Scientist: Let me set out the two proteins. The target is the sarcoplasmic calcium-binding protein from the coral Paramuricea clavata, perhaps only one domain of it.

Target sequence: MNPSDSQIAFRLRKLRTIFTRFDMDKDGYMSKEDFELMAKKLNELSNATGEQAESRRKAFMHCADIFGFTPGVKTLREEAVKNMNEVMLKLSLEEQRAMSDNILNPIFDAMDLDQNGNISLDEYKTYTQVLALDLSDEDKVKSFNLIDANQDGQISREEFLKAAFEYLCKFEENEFSKVFYGPLVP

Starting minibinder, 67 residues: SSERLREIARRLEEAARRLGVDESLARAIVERLKNFSEPALRILGAYLIADDPEELKRFFKSVERAR

Predicted starting complex, target first:
């Protein structure tokens, strides 16, 4: 099934939102260094050192590798958006889910600061600060509660991956569209 | 370019052998990739030939189920 022009525009808007959050130095380009800065910020906010800090750096570097960013190469942000949109449009939804899970599994591990298999509200708030998601404290809690589908006060891996998939891979606006990476950019 | 596609093809066929997956799945993926632009191949190649066997197994299974 071919998506409509408006569905493609919505997907592009969501991708622009993601890459706007990932552009840590706000220079309008995507690079592998942006992901290293994300990891550094997470480690600073969580007071991580040693092996834990290195493990998180590796998680973000893996994410950068999957997005296709190579050392020493900067990609104009809008080009990164177009390139990822092409990849996603040419994969089946099931293939897109597999790719999304591959990208987000290490990120989940990095967010899970005490490695108990779940993400607490405090851990989630730390992550929202890393990406500067432009959410009020109230909206951070609301976002957390939306992802925490069984309302047990913790985000499981399955809940996180499902929310990411719903944001990233679906064309229709859903409950995650305006919260998972913060408000949508134009 | 055809050089990046050849590198992806080689690595996917090697990975399929390592993982005990039917090499025809790797070849089917490569055939589909011929329709990708060079920047898109860079993204997908990084994903498909990353050195993470569990993730690659999951992708092969999703391709098989989609067929």
């Amino acid at each position: 099934m071919n998506p409509s022009d408006s569905q493609i525009a919505f997907r592009l808007r969501k991708l622009r939102t993601i890459f706007t959050r990932f552009d840590m130095d706000k220079d309008g380009y995507m690079s592998k260094e942006d992901f290293e800065l994300m990891a550094k910020k997470l480690n600073e906010l969580s007071n991580a050192t040693g092996e834990q800090a290195e493990s998180r750096r590796k998680a973000f570097m893996h994410c950068a590798d999957i997005f296709g960013f190579t050392p020493g190469v900067k990609t104009l942000r809008e080009e990164a958006v177009k390139n990822m949109n092409e990849v996603m449009l040419k994969l089946s939804l099931e293939e897109q889910r597999a790719m999304s899970d591959n990208i987000l599994n290490p990120i989940f591990d990095a967010m899970d600061l005490d490695q108990n298999g779940n993400i607490s509200l405090d851990e989630y708030k730390t992550y929202t600060q890393v990406l500067a998601l432009d959410l009020s404290d109230e909206d951070k809690v609301k976002s957390f509660n939306l992802i925490d589908a069984n309302q047990d006060g913790q985000i499981s891996r399955e809940e996180f991956l499902k929310a990411a998939f719903e944001y990233l891979c679906k064309f229709e606006e859903n409950e995650f569209s305006k919260v998972f990476y913060g408000p949508l950019v134009p | 370019s055809s050089e990046r596609l050849r590198e992806i093809a080689r690595r996917l066929e090697e990975a399929a052998r390592r993982l005990g997956v039917d090499e025809s799945l790797a070849r089917a993926i490569v055939e589909r990739l011929k329709n990708f632009s060079e920047p898109a191949l860079r993204i997908l190649g990084a994903y498909l030939i990353a050195d993470d066997p569990e993730e690659l197994k999951r992708f092969f299974k999703s391709v098989e189920r989609a067929r």

Where does the binder sit?

Colleague: On a mostly helical face of the target. At its centre is a greasy patch that includes target residues I66, F67, M84, V87 and M99, with N83 and N102 close by. Around it lie charged residues: E86, K90, E94 and E95. The binder reaches this face from the end of its helix 2 through helix 4. Everything here, structures and outcomes alike, is computed; no experiment has tested any of it.

Scientist: Take I43->Q + R58->N + F59->Y + V63->Y. In the parent, binder residue I43, on helix 3, is buried against target residues F67, N83, M84 and V87. On helix 4, R58 only grazes A98, D101 and N105, while F59 and V63 both lie against E95. What happens?

Colleague: Computed binding goes down sharply, so the parent stays. The model no longer places this binder with confidence, which leaves no new contacts to read. Swapping greasy I43 for polar glutamine in a greasy pocket is a plausible problem, but four substitutions arrive together and none can be singled out.

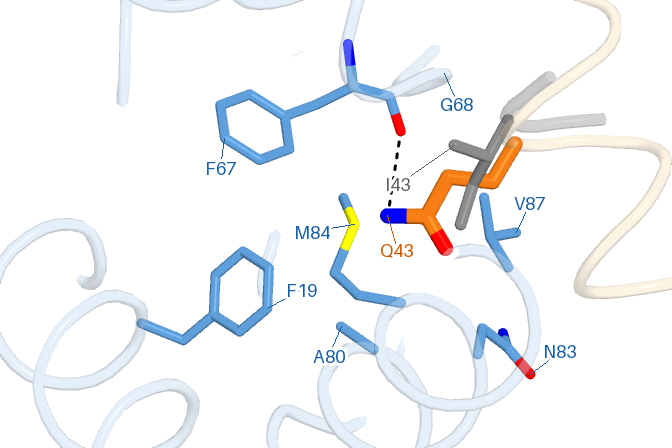
Close-up of I43->Q, with the old side chain in gray, the new one in orange and target residues F19, F67, G68, A80, N83, M84 and V87 in blue. Throughout, dashed lines are the polar contacts of just the one model drawn; the text goes by what most predictions agree on, which may be fewer bonds.

Scientist: Next, a single substitution, F36->L. F36 is in the loop before helix 3 and rests on target residue K90. How does leucine do?

Colleague: This design is predicted to bind better, and it becomes the parent. L36 still touches K90 and now reaches E86 as well. Nearby, F59 gains L91, although N35 loses its backbone hydrogen bond to K90. Perhaps the smaller, non-aromatic side chain simply fits this spot better.

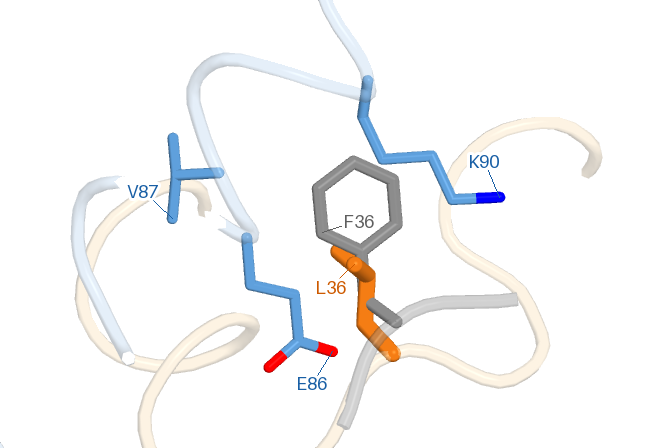
Close-up of F36->L, with target residues E86, V87 and K90.

Scientist: Now S37->L + I43->L + L44->E + F59->A. S37 makes two hydrogen bonds to target residue E86, one of them from its backbone. I43 fills the patch formed by F67, N83, M84 and V87, L44 sits against V87 and L91, and F59 covers L91 and E95.

Colleague: The combination is expected to reduce affinity by a large margin, and the parent is kept. No reliable pose comes out. L44->E puts a negative charge beside greasy V87 and L91, which probably hurts, yet the other three changes could matter just as much.

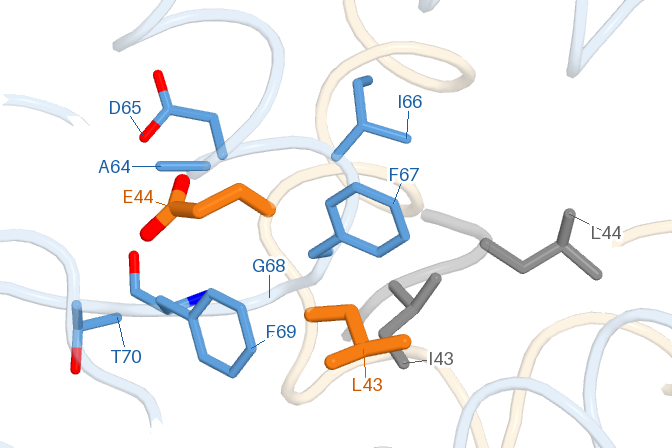
Close-up of I43->L and L44->E, the variant laid onto the parent's pose, with target residues A64, D65, I66, F67, G68, F69 and T70.

Scientist: What about L36->F + S37->T + A46->S + F59->L? L36 touches E86 and K90, S37 hydrogen-bonds to E86, and F59 lies on L91 and E95. A46, on helix 3, comes only loosely near D65 and I66.

Colleague: It is predicted to bind far more weakly, so the parent is unchanged. Again the model can't settle on a placement. One of the four, L36->F, restores the bulkier aromatic ring that leucine improved on, which may contribute, but the design doesn't separate the effects.

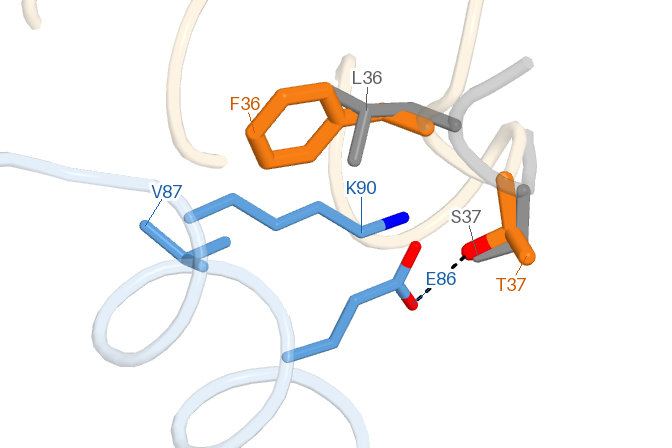
Close-up of L36->F and S37->T, with target residues E86, V87 and K90.

Scientist: Consider L36->M + R42->K + A46->L + A50->I. L36 holds E86 and K90, and R42 lies along target residue G68. A46 is loosely near D65 and I66, and A50 is loosely near H62.

Colleague: Computed binding goes down, though this time the binder keeps a readable pose. The parent stands. M36 contacts V87 and K90 but gives up E86. K42 makes a side-chain hydrogen bond to the backbone of G68. L46 gains little for its size, I50 finds no lasting contact, and the salt bridge from binder R58 to target D101 disappears. That lost charge pairing may be part of the cost, with the blame still shared among four changes.

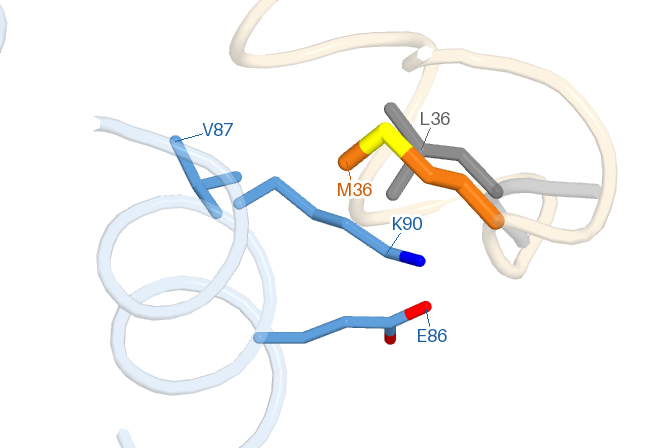
Close-up of L36->M, with target residues E86, V87 and K90.

Scientist: Here is a substitution on its own: I43->E, at the residue lodged among F67, N83, M84 and V87.

Colleague: The design is predicted to bind much worse, and the parent remains. The pose is lost. Since nothing else changes, the effect belongs to this position: a negative charge is likely a poor match for a pocket lined by F67, M84 and V87.

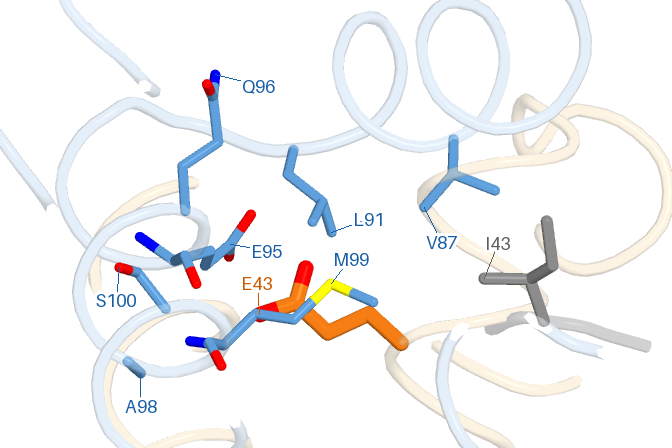
Close-up of I43->E, the variant laid onto the parent's pose, with target residues V87, L91, E95, Q96, A98, M99 and S100.

Scientist: And L36->Q, also alone? The leucine touches E86 and K90.

Colleague: A steep drop in computed binding, and no change of parent. The model gives no dependable placement for Q36. Glutamine is polar where leucine is greasy, so the position appears to want a greasy side chain, even with charged E86 and K90 as its neighbours.

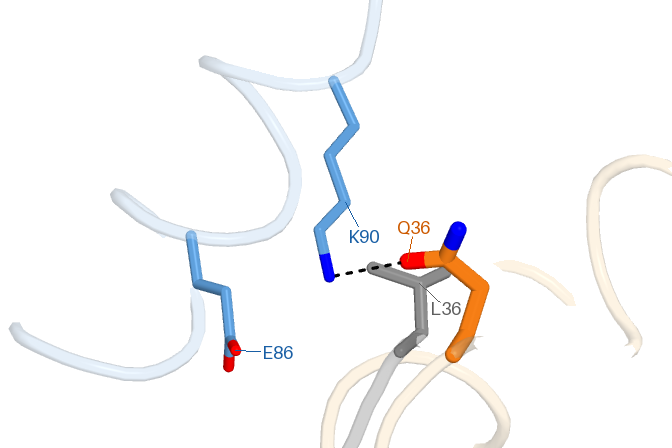
Close-up of L36->Q, with target residues E86 and K90.

Scientist: Try L36->F + I43->A + R58->D + S62->T. L36 and I43 have the contacts we've covered. R58 touches A98 and forms a salt bridge with D101, and S62 hydrogen-bonds to E95 and rests against it.

Colleague: This one is expected to reduce affinity strongly, leaving the parent in place. No trustworthy pose is found. R58->D sets a negative charge opposite negative D101, and I43->A removes most of a greasy side chain. Either could do harm; the combination can't say which does.

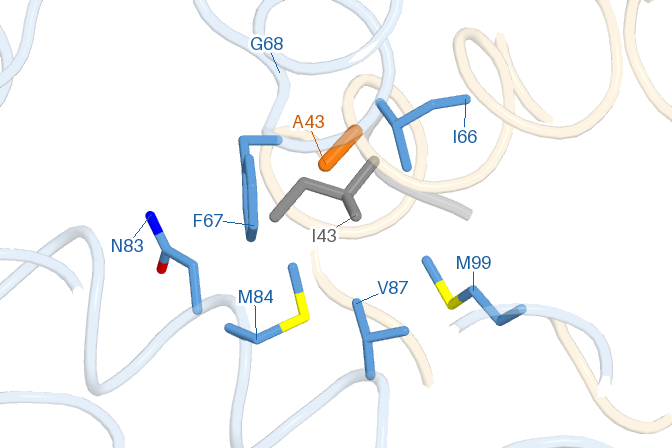
Close-up of I43->A, the variant laid onto the parent's pose, with target residues I66, F67, G68, N83, M84, V87 and M99.

Scientist: Then R32->G + A40->G + R42->M + E55->A. R32, on helix 2, forms a salt bridge with E95. A40 sits against E86, R42 against G68, and E55 against N102.

Colleague: It is predicted to bind far worse, and the parent carries on. The binder's placement is uncertain once more. R32->G removes the positive partner of E95, a likely loss, but the other three substitutions also strip away side chains that touch the target.

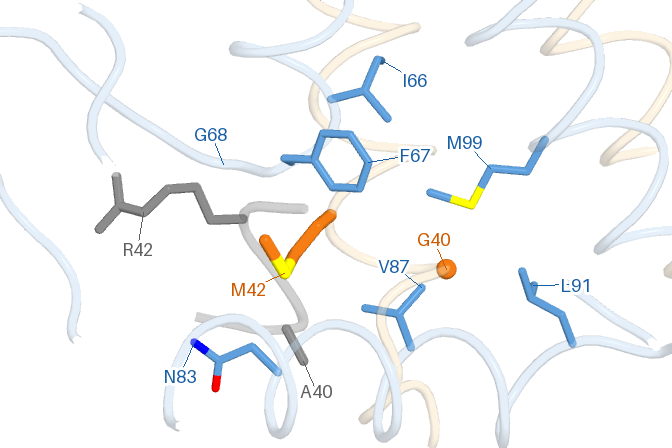
Close-up of R42->M and A40->G, the variant laid onto the parent's pose, with target residues I66, F67, G68, N83, V87, L91 and M99.

Scientist: A46->S by itself: a small residue for a small residue, near D65 and I66.

Colleague: Computed binding goes up, and this design is the new parent. The contacts don't explain it. S46 has no lasting contact with the target, and R42 drops G68, I43 drops M84, and R58 drops its salt bridge with D101. The result does suggest that A46->S wasn't, by itself, what sank the earlier four-part design that contained it.

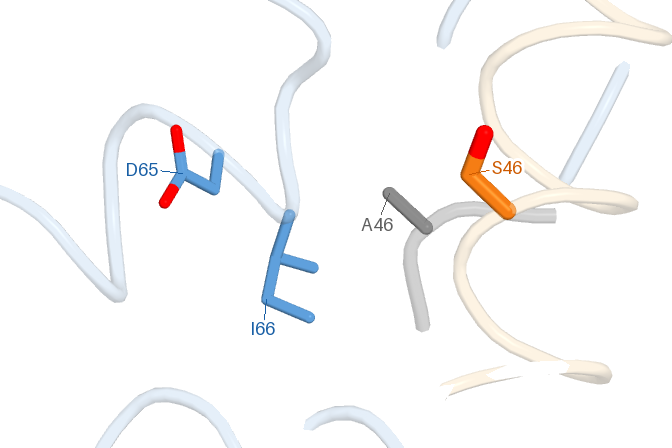
Close-up of A46->S, with target residues D65 and I66.

Scientist: Back to position 43, with I43->F alone. In this parent I43 touches F67, N83 and V87.

Colleague: The design is predicted to bind much more weakly, so the parent holds. F43 does contact F67, N83 and M84, but not V87. Y47 and E55 gain hydrogen bonds to N102 and H62, while S37 loses its backbone hydrogen bond to E86, P39 loses N83 and L44 loses L91. The larger ring may crowd its surroundings here, though the mixed contacts don't account for so large a drop.

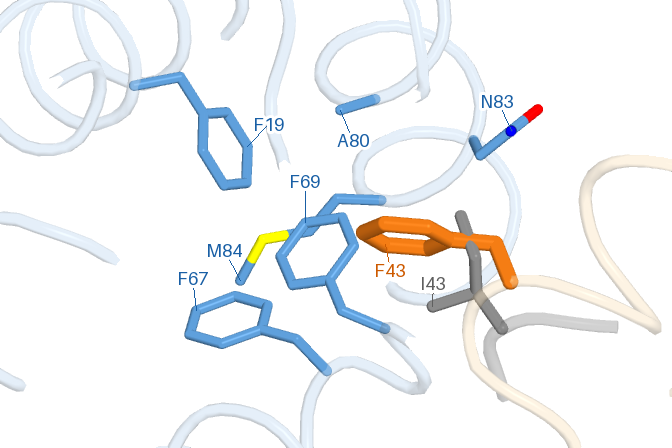
Close-up of I43->F, the old binder laid onto the new pose, with target residues F19, F67, F69, A80, N83 and M84.

Scientist: Y47->F removes just a hydroxyl. Y47, on helix 3, lies against I66, M99 and N102.

Colleague: It is expected to reduce affinity, and the parent stays. F47 keeps M99 and N102 and picks up A98, but loses I66. R58 even regains its salt bridge with D101, which isn't enough. The polar hydroxyl probably helps at this spot, beside N102.

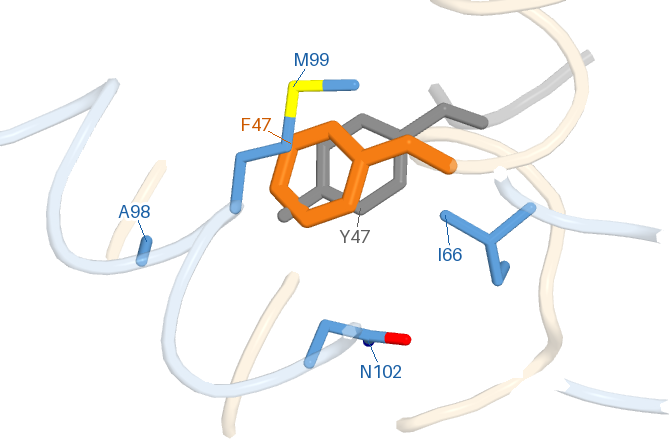
Close-up of Y47->F, with target residues I66, A98, M99 and N102.

Scientist: E23->P is on helix 2, and E23 has no lasting contact with the target. Does it matter?

Colleague: Yes: computed binding falls, and the parent is retained. P23 doesn't touch the target either, and several contacts elsewhere are gained, including I43 with M84 and R58 with D101. The contacts therefore give no reason for the loss. Its cause may lie within the binder itself.

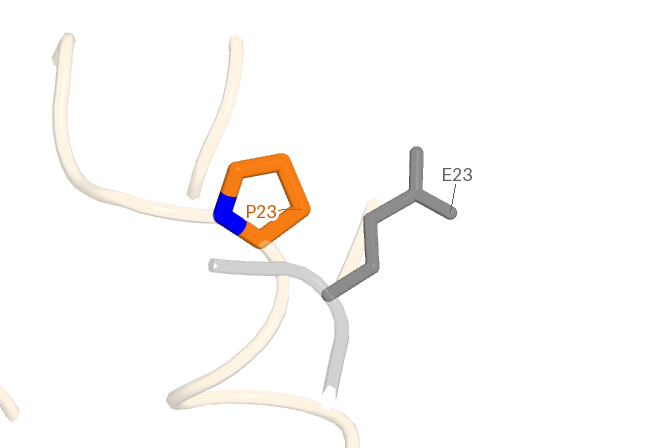
Close-up of E23->P; no target residue is close enough to be drawn.

Scientist: How about N35->H + D52->N + E55->N + R65->K? N35 is only loosely near E86, D52 near N102, and E55 near A98, M99 and N102. R65 forms a salt bridge with E94.

Colleague: The set is predicted to bind worse, and the parent is kept. H35 and N52 stay as loosely placed as before, and N55 settles on N102. K65 keeps the positive charge but is only marginally in contact with E94, and the salt bridge is gone. That loss is a reasonable suspect, not a proven one.

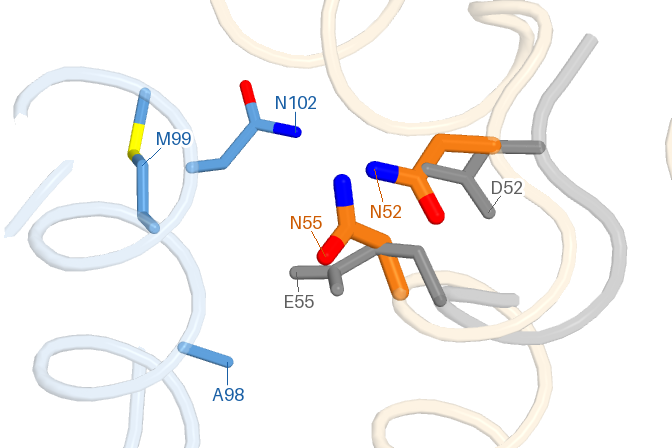
Close-up of E55->N and D52->N, with target residues A98, M99 and N102.

Scientist: P39->G, at the start of helix 3, where P39 rests on N83?

Colleague: This design is predicted to bind more weakly, so the parent survives. G39 has only a faint contact with N83, as expected of a residue with no side chain. R42, I43 and E55 each gain a contact, yet the balance is still negative.

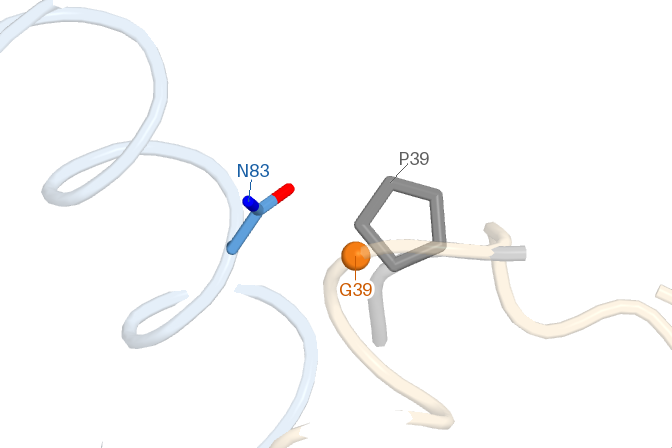
Close-up of P39->G, with target residue N83.

Scientist: Now N35->D + I43->F + D51->V + S62->A. N35 is loosely near E86, I43 touches F67, N83 and V87, D51 touches nothing lasting, and S62 hydrogen-bonds to E95.

Colleague: Computed binding goes up, and this design becomes the parent. The binder shifts on the target. F43 now covers F67, N83, M84 and V87 together, V51 reaches I66 and N102, and A62 touches E94 and E95. D35 remains loosely placed, near E86 and K90. L36 adds V87, and Y47 gains a backbone-to-backbone hydrogen bond with I66. Since F43 does badly alone, its surroundings evidently matter; perhaps the shift makes room for the ring. Which partner helps it isn't resolved.

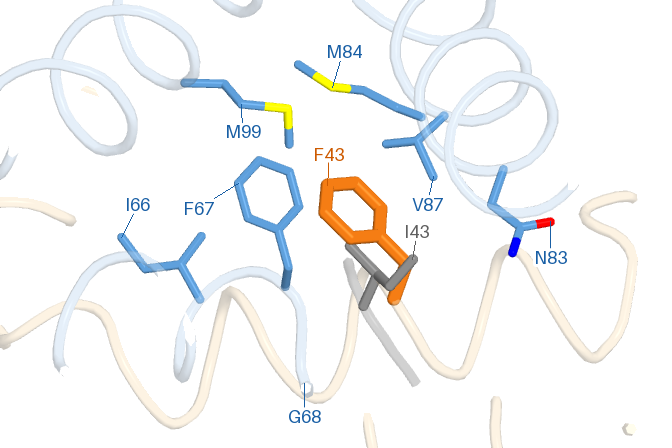
Close-up of I43->F, with target residues I66, F67, G68, N83, M84, V87 and M99.

Scientist: So which design stands best overall?

Colleague: That last one, which is predicted to bind far more tightly than the start. It carries N35->D, F36->L, I43->F, A46->S, D51->V and S62->A.

Best design: SSERLREIARRLEEAARRLGVDESLARAIVERLKDLSEPALRFLGSYLIAVDPEELKRFFKAVERAR

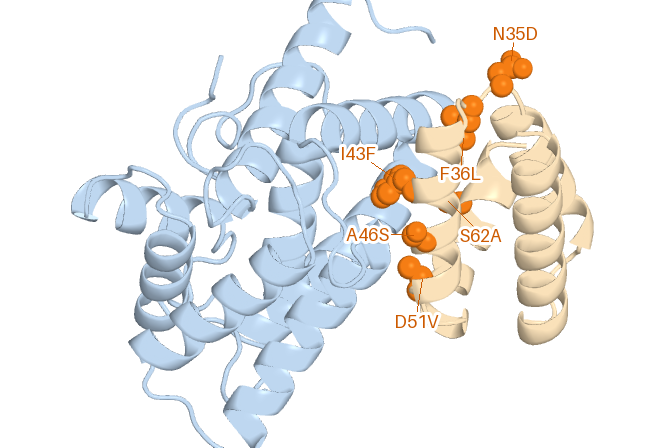
The whole final complex, target in pale blue and binder in pale orange, with the side chains that differ from the start as orange spheres.

Scientist: What does this target want from a binder?

Colleague: The predictions favor a greasy residue at position 43, set against F67, N83, M84 and V87. Glutamate fails there alone, and glutamine and alanine fail in combinations. Greasy isn't sufficient, though: leucine fails in a combination, and phenylalanine succeeds only with its companion changes.

At position 36, near E86 and K90, they favor leucine. It beats phenylalanine directly, and glutamine is much worse. Methionine appears only in a losing combination. Position 47 favors tyrosine, with both its ring and its hydroxyl, beside I66, M99 and N102. Position 39 favors proline over glycine.

Around the rim, positive R32 and R65 suit negative E95 and E94, and S37 hydrogen-bonds to E86. Keeping all three looks sensible, but they are altered only within combinations, so the support is indirect. Serine at 46 helps for reasons the contacts don't show. Valine at 51 and alanine at 62 belong to a winning set, without individual proof.

What to avoid: a negative charge in the greasy pocket, a polar side chain at 36, and proline at 23, even though that residue never touches the target.